# Substitutions in a nanobody against a *Rhodosorus marinus* dehydratase

The target was the very-long-chain (3R)-3-hydroxyacyl-CoA dehydratase of *Rhodosorus marinus*.

Target sequence: MKLAKAYLFLYNTAVAIGWSFVLGNLIWGICTNDLWSTVEWSLKTSQTVAVLEVLHALLGVVRTNVFSTFVQVSSRIYILWVVADPFHYVVGKFLAFETMVLAWSLTEIPRYAYFAIGQVQKPPKWMTWLRYSSFIPLYPVGAASEAACLYAVLPLIKETRPYSIYMPNTLNFALDSYFTSICSLLVYIPGLPFMYSHMISQRAKYVKPAEPSSVSATKKVD

Starting nanobody (VHH), numbered sequentially along the chain: EVQLVESGGGLVQAGGSLRLSCAASGFTDELLAMYWYRQAPGKEREWVAAIPDDGRIHYADSVKGRFTISRDNSKNTVYLQMNSLKPEDTAVYYCNVVLLPSGLGFKMYWGQGTQVTVSS

Modelled complex:
């Protein structure tokens, strides 16, 4: 209880700080025309540590849907490690990469700050509004940017097949990154309107009736 | 128009060496990466080696330690030094370049290929 709250406070604070570094490094990298090398480490650490949130949900430390958390974290991990990292010499020069990282950092800084403050006190009304309203412009920008990055590098993925599993086995099983990339991109088409509608519902639920009580729930938008 | 001129292929004995080259011309766009691929008869085209503009050279596991990729940016030319050749290296070798023509996307261009035959 108190140990878990202290852990979550430190976790959310540290990650909020990490995403603040991502934002600062993004701005610096754009200004110096050296974006990938400037933002790489802060982006990789801040986004990859989010895998712990799946564990938090699985162990019941945070009351949220494990499956929905896993899907959310996995999609960003895929974009970062399968799309951006292997092809950073191309992706790092895309406007879509800049807008993706901007949308991610502007979304995550208030989100982690909101949940960190929620471990020690009731968050201010403006933080609750920001937490549940920022997706309105940022989710379309972020998701479109993710899809654009993935779509743009599909020819390179087709030819290089990073992280593919071509294990010889009696079932002749193969799982390649080109196939999974096409599947992922196709999911974005129905997934965008579905998730946006879900977040609008969550905003209506939590902005008005849940402001005083949402702090104690430590609830995430799915 | 973008042109890729591949050369250096031919017949060689097992254990021998060949050096392939690919000169790219006909563009003013930023050259992001150069690649070598190969396609053996009856098989899918497979990636062999890559040399991006950041210098992070990559090799397929099947050729690591035997093949060396390099590039001469002044001539927009990529080379593939193939040593310790085996009969299974027999294939048509294709050059591929990645260009950034607009900053909003990239385009890949392929050469016609050069035949490499390794006899036992």
């Amino acid at each position: 209880m108190k140990l878990a709250k202290a852990y979550l406070f430190l976790y959310n604070t540290a990650v909020a700080i990490g995403w603040s570094f991502v934002l600062g490094n993004l701005i610096w990298g754009i200004c110096t025309n050296d974006l990938w090398s400037t933002v790489e480490w802060s982006l990789k650490t801040s986004q990859t540590v989010a895998v712990l949130e799946v564990l938090h949900a699985l162990l019941g430390v945070v009351r949220t849907n494990v499956f929905s958390t896993f899907v959310q974290v996995s999609s960003r991990i895929y974009i970062l490690w399968v799309v951006a990292d292997p092809f950073h010499y191309v992706v790092g020069k895309f406007l879509a990469f800049e807008t993706m990282v901007l949308a991610w950092s502007l979304t995550e800084i208030p989100r982690y700050a909101y949940f960190a403050i929620g471990q020690v006190q009731k968050p201010p009304k403006w933080m609750t509004w920001l937490r549940y309203s920022s997706f309105i412009p940022l989710y379309p920008v972020g998701a479109a940017s993710e899809a654009a990055c993935l779509y743009a590098v599909l020819p390179l993925i087709k030819e290089t097949r990073p992280y593919s599993i071509y294990m010889p086995n009696t079932l002749n099983f193969a799982l390649d990154s080109y196939f999974t990339s096409i599947c992922s991109l196709l999911v974005y088409i129905p997934g965008l309107p579905f998730m946006y509608s879900h977040m609008i519902s969550q905003r209506a639920k939590y902005v008005k009736p849940a402001e005083p009580s949402s702090v104690s729930a430590t609830k995430k938008v799915d | 128009e973008v042109q890729l001129v591949e050369s250096g292929g031919g017949l060689v004995q097992a254990g021998g060496s060949l050096r392939l080259s690919c000169a790219a011309s006909g563009f003013t766009d930023e050259l992001l990466a150069m690649y070598w691929y190969r396609q053996a008869p009856g098989k899918e085209r497979e990636w062999v080696a890559a040399i991006p503009d950041d210098g992070r050279i990559h090799y397929a596991d099947s050729v690591k330690g035997r093949f060396t990729i390099s590039r001469d940016n002044s001539k927009n030319t990529v080379y593939l030094q193939m040593n310790s050749l085996k009969p299974e290296d027999t294939a048509v070798y294709y050059c591929n370049v990645v260009l950034l023509p607009s900053g909003l996307g990239f385009k890949m261009y392929w050469g016609q290929g050069t035949q490499v035959t390794v006899s036992s």

All structures and changes in binding were predicted by computer rather than measured in the laboratory.

## D53->E, R56->L and F106->W

The predicted effect of D53->E and R56->L in the binder's CDR2, with F106->W in CDR3, was unfavorable for binding. Neither this mutant nor the starting design could be placed reliably on the target, so contacts offered no explanation. The starting design remained the incumbent, the best design so far and the parent of the next mutant.

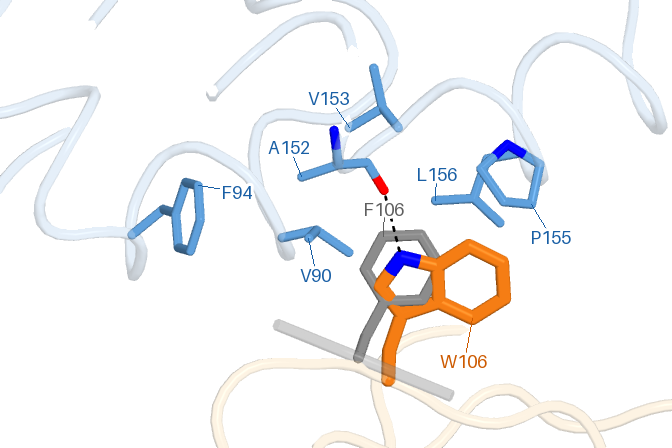
Binder F106->W with target V90, F94, P155 and L156, showing the old side chain in gray, the new one in orange and target residues in blue. The close-ups each come from a single predicted structure, whose polar contacts are dashed; the description keeps to bonds found in a majority of the models.

## V98->Y and F106->V

The CDR3 mutant carrying V98->Y and F106->V was predicted to bind less tightly than the incumbent. It added an aromatic ring at one position and removed one at the other, but its placement was too uncertain to interpret either change. Both were dropped.

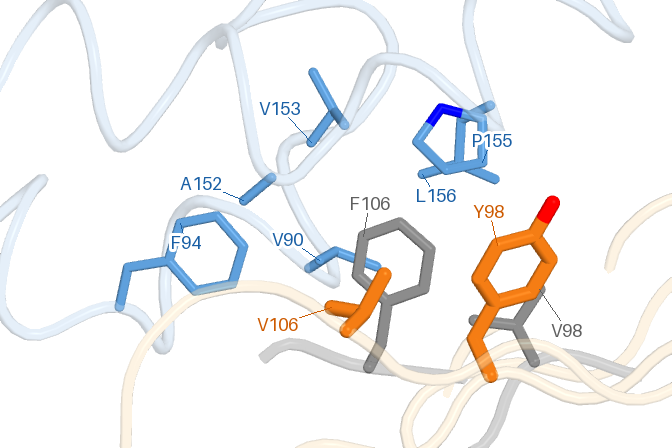
Binder F106->V and V98->Y with target V90, F94, A152 and L156.

## P52->Q, D54->Q and L100->P

With P52->Q and D54->Q in CDR2 and L100->P in CDR3, computed binding weakened relative to the incumbent. Removing or adding proline can alter a loop's shape, although no dependable model of the complex was available to support that explanation. The starting design was kept.

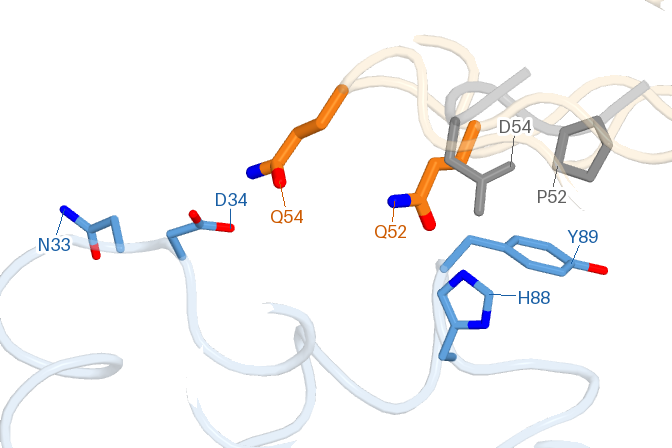
Binder P52->Q and D54->Q with target N33, D34, H88 and Y89.

## P52->R, D53->G and R56->W

Against the target, the P52->R, D53->G and R56->W mutant performed worse than the incumbent in the predictions. These substitutions redistributed charge and bulk in CDR2, but the binding mode stayed unresolved, as did the cause of the decline. None was retained.

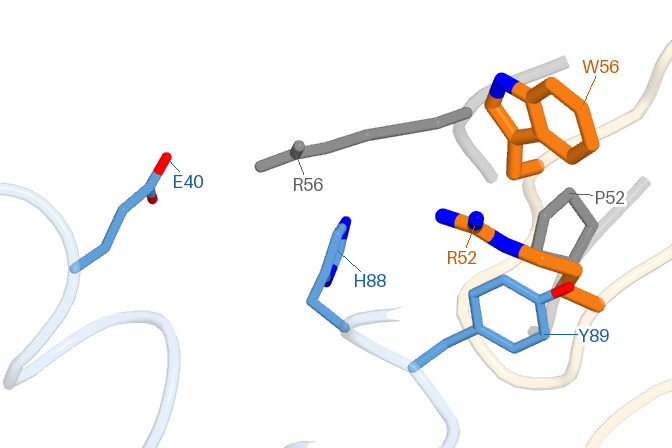
Binder P52->R and R56->W with target E40, H88 and Y89.

## G105->S

The CDR3 substitution G105->S was predicted to be favorable for binding. The nanobody now had a well-defined position on the target, although S105 only grazed target F94. So slight a contact hardly explained the gain; serine, being less flexible than glycine, may instead have steadied the loop. This mutant became the incumbent.

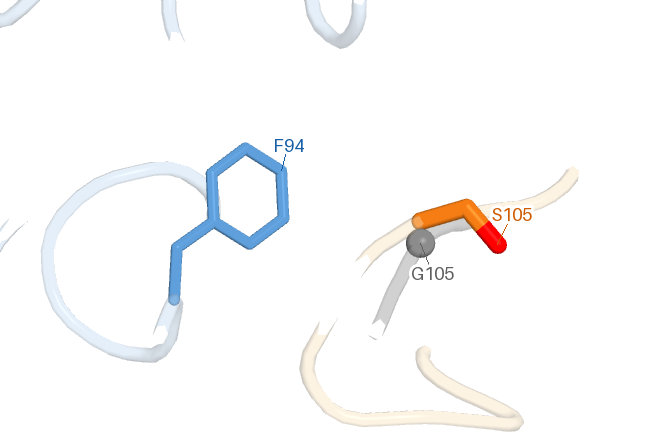
Binder G105->S with target F94.

## M108->R

The M108->R mutant, also in CDR3, was modelled as binding more tightly than the incumbent. Methionine had rested against target P155 and L156. Arginine kept the L156 contact and formed a salt bridge with target E159, probably suiting this site because it combines an aliphatic stem with a positive tip.

Elsewhere, binder framework residue Y37 gained a hydrogen bond to target E159 and binder L104 settled against target L95, while binder F106 lost its packing with target P155. R108 was carried forward.

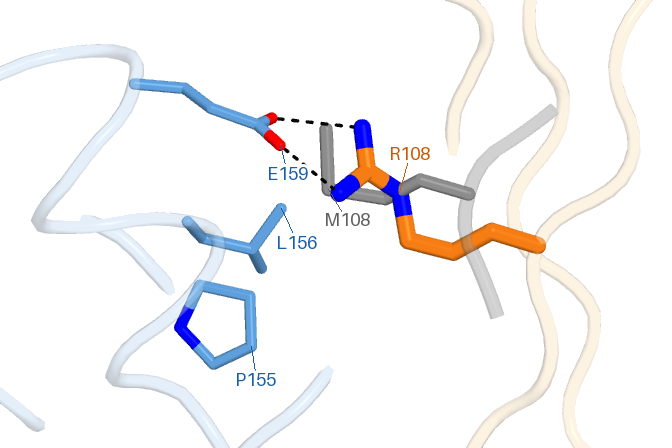
Binder M108->R with target P155, L156 and E159.

## E30->D, D54->Y and R56->Y

With E30->D in CDR1 and D54->Y and R56->Y in CDR2, predicted binding weakened sharply. In the incumbent, binder E30 formed a salt bridge with target K93, binder D54 hydrogen-bonded to target H88, and binder R56 paired with target E40 while lying against H88. The mutant could no longer be placed reliably. Disruption of these polar contacts was a plausible cause, but no single substitution could be blamed. All were discarded.

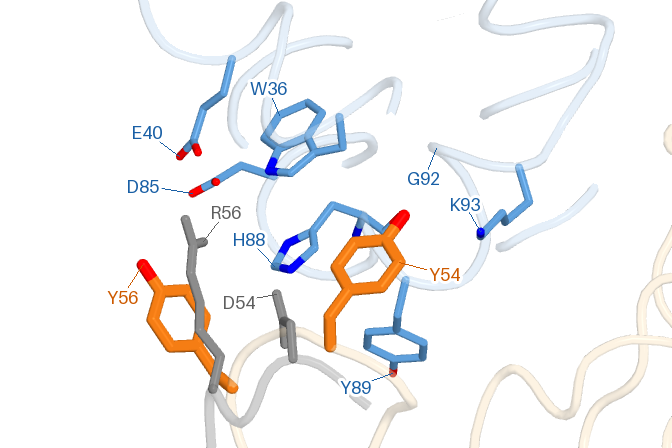
Binder D54->Y and R56->Y with target W36, E40, D85, H88 and Y89.

## D54->N, R56->T and S105->T

The D54->N, R56->T and S105->T mutant performed on par with the incumbent in the predictions. N54 and T56 made no persistent contact, giving up the interactions with target H88 and E40. T105 brushed target F94 and A152, and binder L32 gained packing against target K93. The lost CDR2 contacts therefore seemed either dispensable or offset by these gains. The incumbent stood.

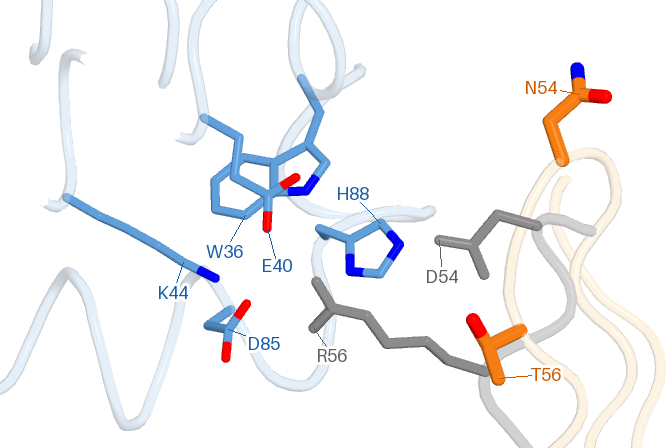
Binder R56->T and D54->N with target W36, E40, K44, D85 and H88.

## G103->R, L104->F and S105->N

The computed effect of G103->R, L104->F and S105->N in CDR3 was favorable for binding. R103 preserved glycine's main-chain hydrogen bond to the backbone of target L95, and added packing against L95 and a salt bridge with target E98. F104 lay against L95 as leucine had, and N105, like serine, only skimmed target F94. The new contacts pointed to R103, but its contribution was not isolated. All three substitutions were adopted.

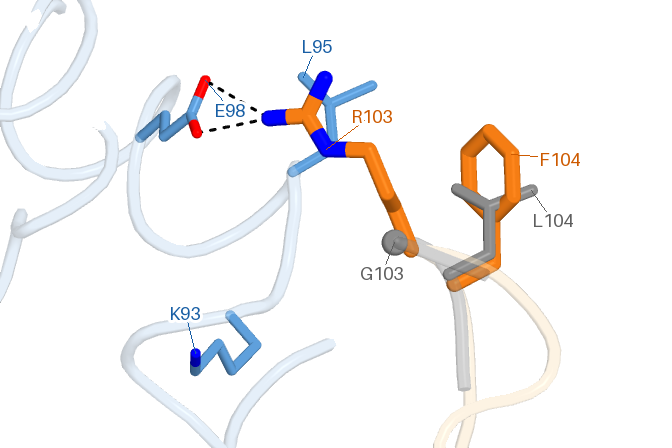
Binder G103->R and L104->F with target K93, L95 and E98.

## R56->K

The R56->K mutant was expected to bind about as tightly as the incumbent. Lysine kept the positive charge, yet lost the salt bridge with target E40 and made only glancing contact with target H88. As with the mutant containing T56, this suggested that arginine's contacts here contributed little. R56 was retained.

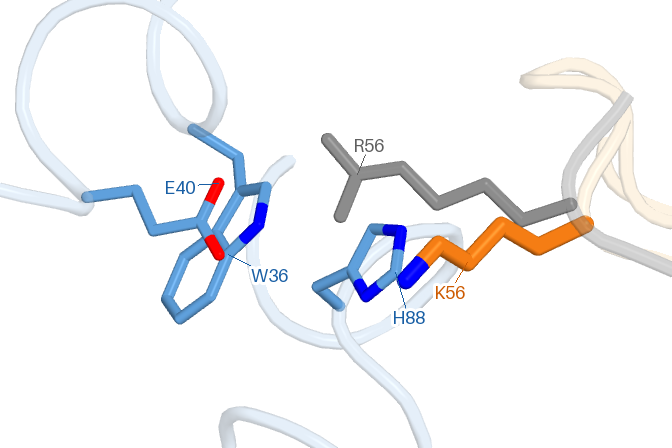
Binder R56->K with target W36, E40 and H88.

## D54->Y and V98->I

With D54->Y and V98->I, modelled binding improved relative to the incumbent. Y54 exchanged the hydrogen bond to target H88 for light contact with target H88 and K93. Whereas V98 had scarcely reached target V90, I98 packed against both V90 and target L156. Binder Y35 also gained packing with L156, and binder R56 lost its packing with H88.

Isoleucine's extra carbon may have filled a hydrophobic gap, although the two effects could not be separated. Both substitutions were kept. Y54 was evidently tolerated here, despite belonging to an earlier mutant that fared much worse.

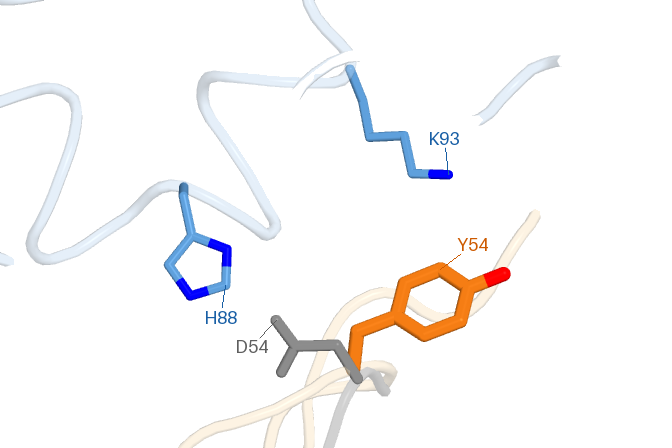
Binder D54->Y with target H88 and K93.

## P101->A, F104->Y and F106->Y

Against the target, the CDR3 mutant with P101->A, F104->Y and F106->Y was predicted to perform better than the incumbent. Position 101 had no lasting contact before or after, and Y104 maintained the packing against target L95. Y106 stayed against target V90 and L156, lost the packing with target F94, and hydrogen-bonded to the backbone of target A152. Its hydroxyl may have anchored the ring at the edge of this nonpolar patch, though the other substitutions could also have helped. All three were carried forward.

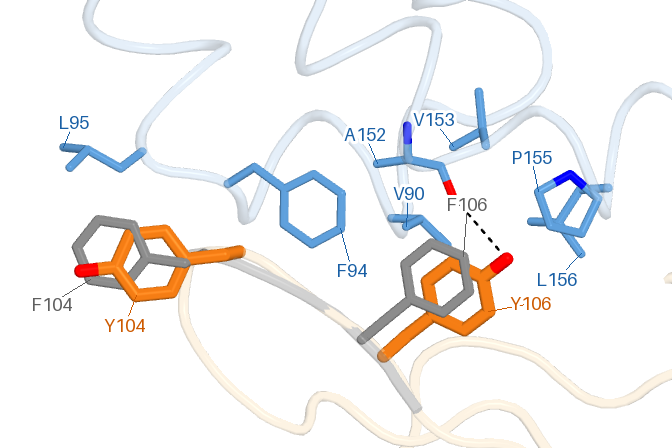
Binder F106->Y and F104->Y with target V90, F94, L95, A152 and L156.

## E30->D and S102->G

Together, E30->D and S102->G were computed to be unfavorable for binding. D30 lost the salt bridge with target K93, presumably because aspartate is one methylene shorter than glutamate. G102 lost a faint contact with target F94 and may have loosened CDR3. Either could have contributed, and neither was kept.

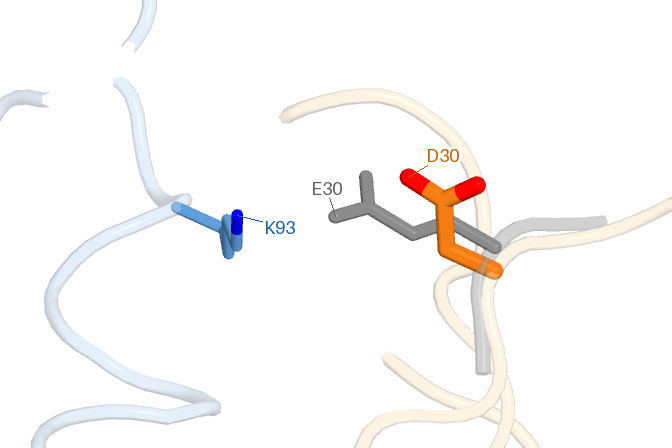
Binder E30->D with target K93.

## A33->P

The CDR1 mutant A33->P was predicted to bind far less tightly than the incumbent. Proline still lay against target Y89, as alanine had, but the nanobody shifted on the target. Binder E30 lost its salt bridge with target K93, and binder L32 lost its packing with target V90 and K93, while binder L100 gained packing with V90. Proline's rigid ring and missing amide hydrogen probably disturbed the backbone that positioned its neighbors. A33 was retained.

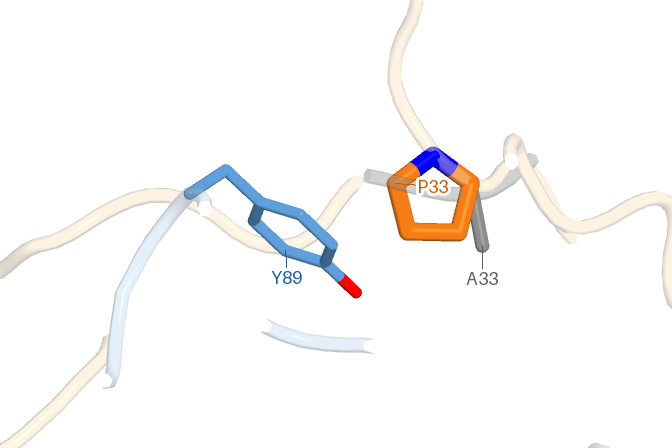
Binder A33->P with target Y89, the old binder superimposed on the new pose.

## E30->G, L32->K and Y104->L

With E30->G, L32->K and Y104->L, computed binding weakened greatly. G30 had no side chain to pair with target K93. L32 had packed against target V90 and K93, whereas K32 brought a positive charge close to K93, likely turning local attraction into repulsion. In CDR3, tyrosine's packing against target L95 gave way to marginal contact with target F94 and L95. Leucine had packed at position 104 in an earlier incumbent, making CDR1 the likelier, though unproven, source of the loss. The mutant was discarded.

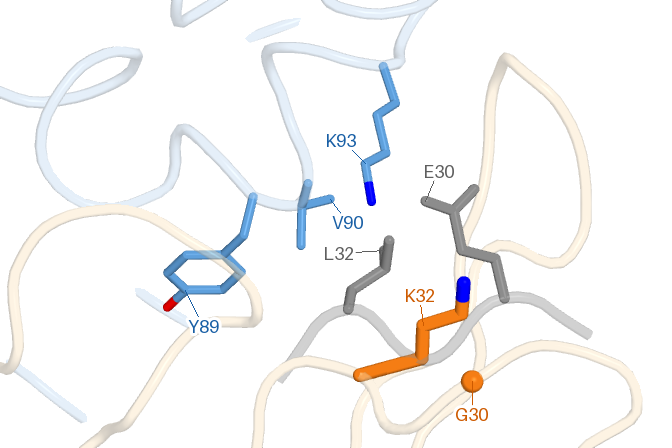
Binder L32->K and E30->G with target Y89, V90 and K93.

## Final design and the target's preferences

The best design carried D54->Y, V98->I, P101->A, G103->R, L104->Y, G105->N, F106->Y and M108->R. Its predicted binding was far better than that of the starting design, and its interface was modelled with confidence.

Final sequence: EVQLVESGGGLVQAGGSLRLSCAASGFTDELLAMYWYRQAPGKEREWVAAIPDYGRIHYADSVKGRFTISRDNSKNTVYLQMNSLKPEDTAVYYCNVILLASRYNYKRYWGQGTQVTVSS

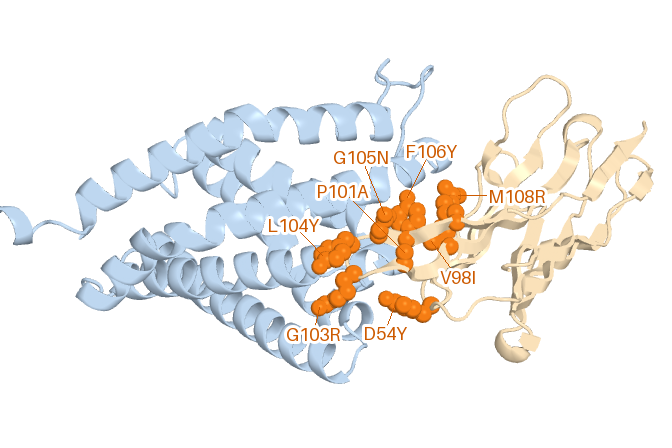
The final complex, with the target in pale blue, the binder in pale orange and side chains that differ from the start as orange spheres.

The predictions favored a hydrophobic center, with binder L32, I98 and Y106 covering target V90 and L156, and Y106 also bonding to the backbone of target A152. Binder A33, Y35, P52 and Y54 surrounded target Y89, with Y35 supplying a hydrogen bond and Y54 now also packing against target W36 and H88. Binder R103 and Y104 covered target L95, and framework W47 met target T160.

Around this center, they favored long side chains of complementary charge: binder E30 for target K93, R103 for target E98, and R108, supported by binder Y37, for target E159. Binder R56 paired with target E40 and D85 but lay near the like charge of target K44, and had appeared replaceable. Only serine over glycine at 105 and arginine over methionine at 108 were isolated as gains; the others came in groups. The predictions argued against proline at binder position 33 and, on the evidence of combined substitutions, against shortening E30 or placing a positive charge at position 32 beside target K93.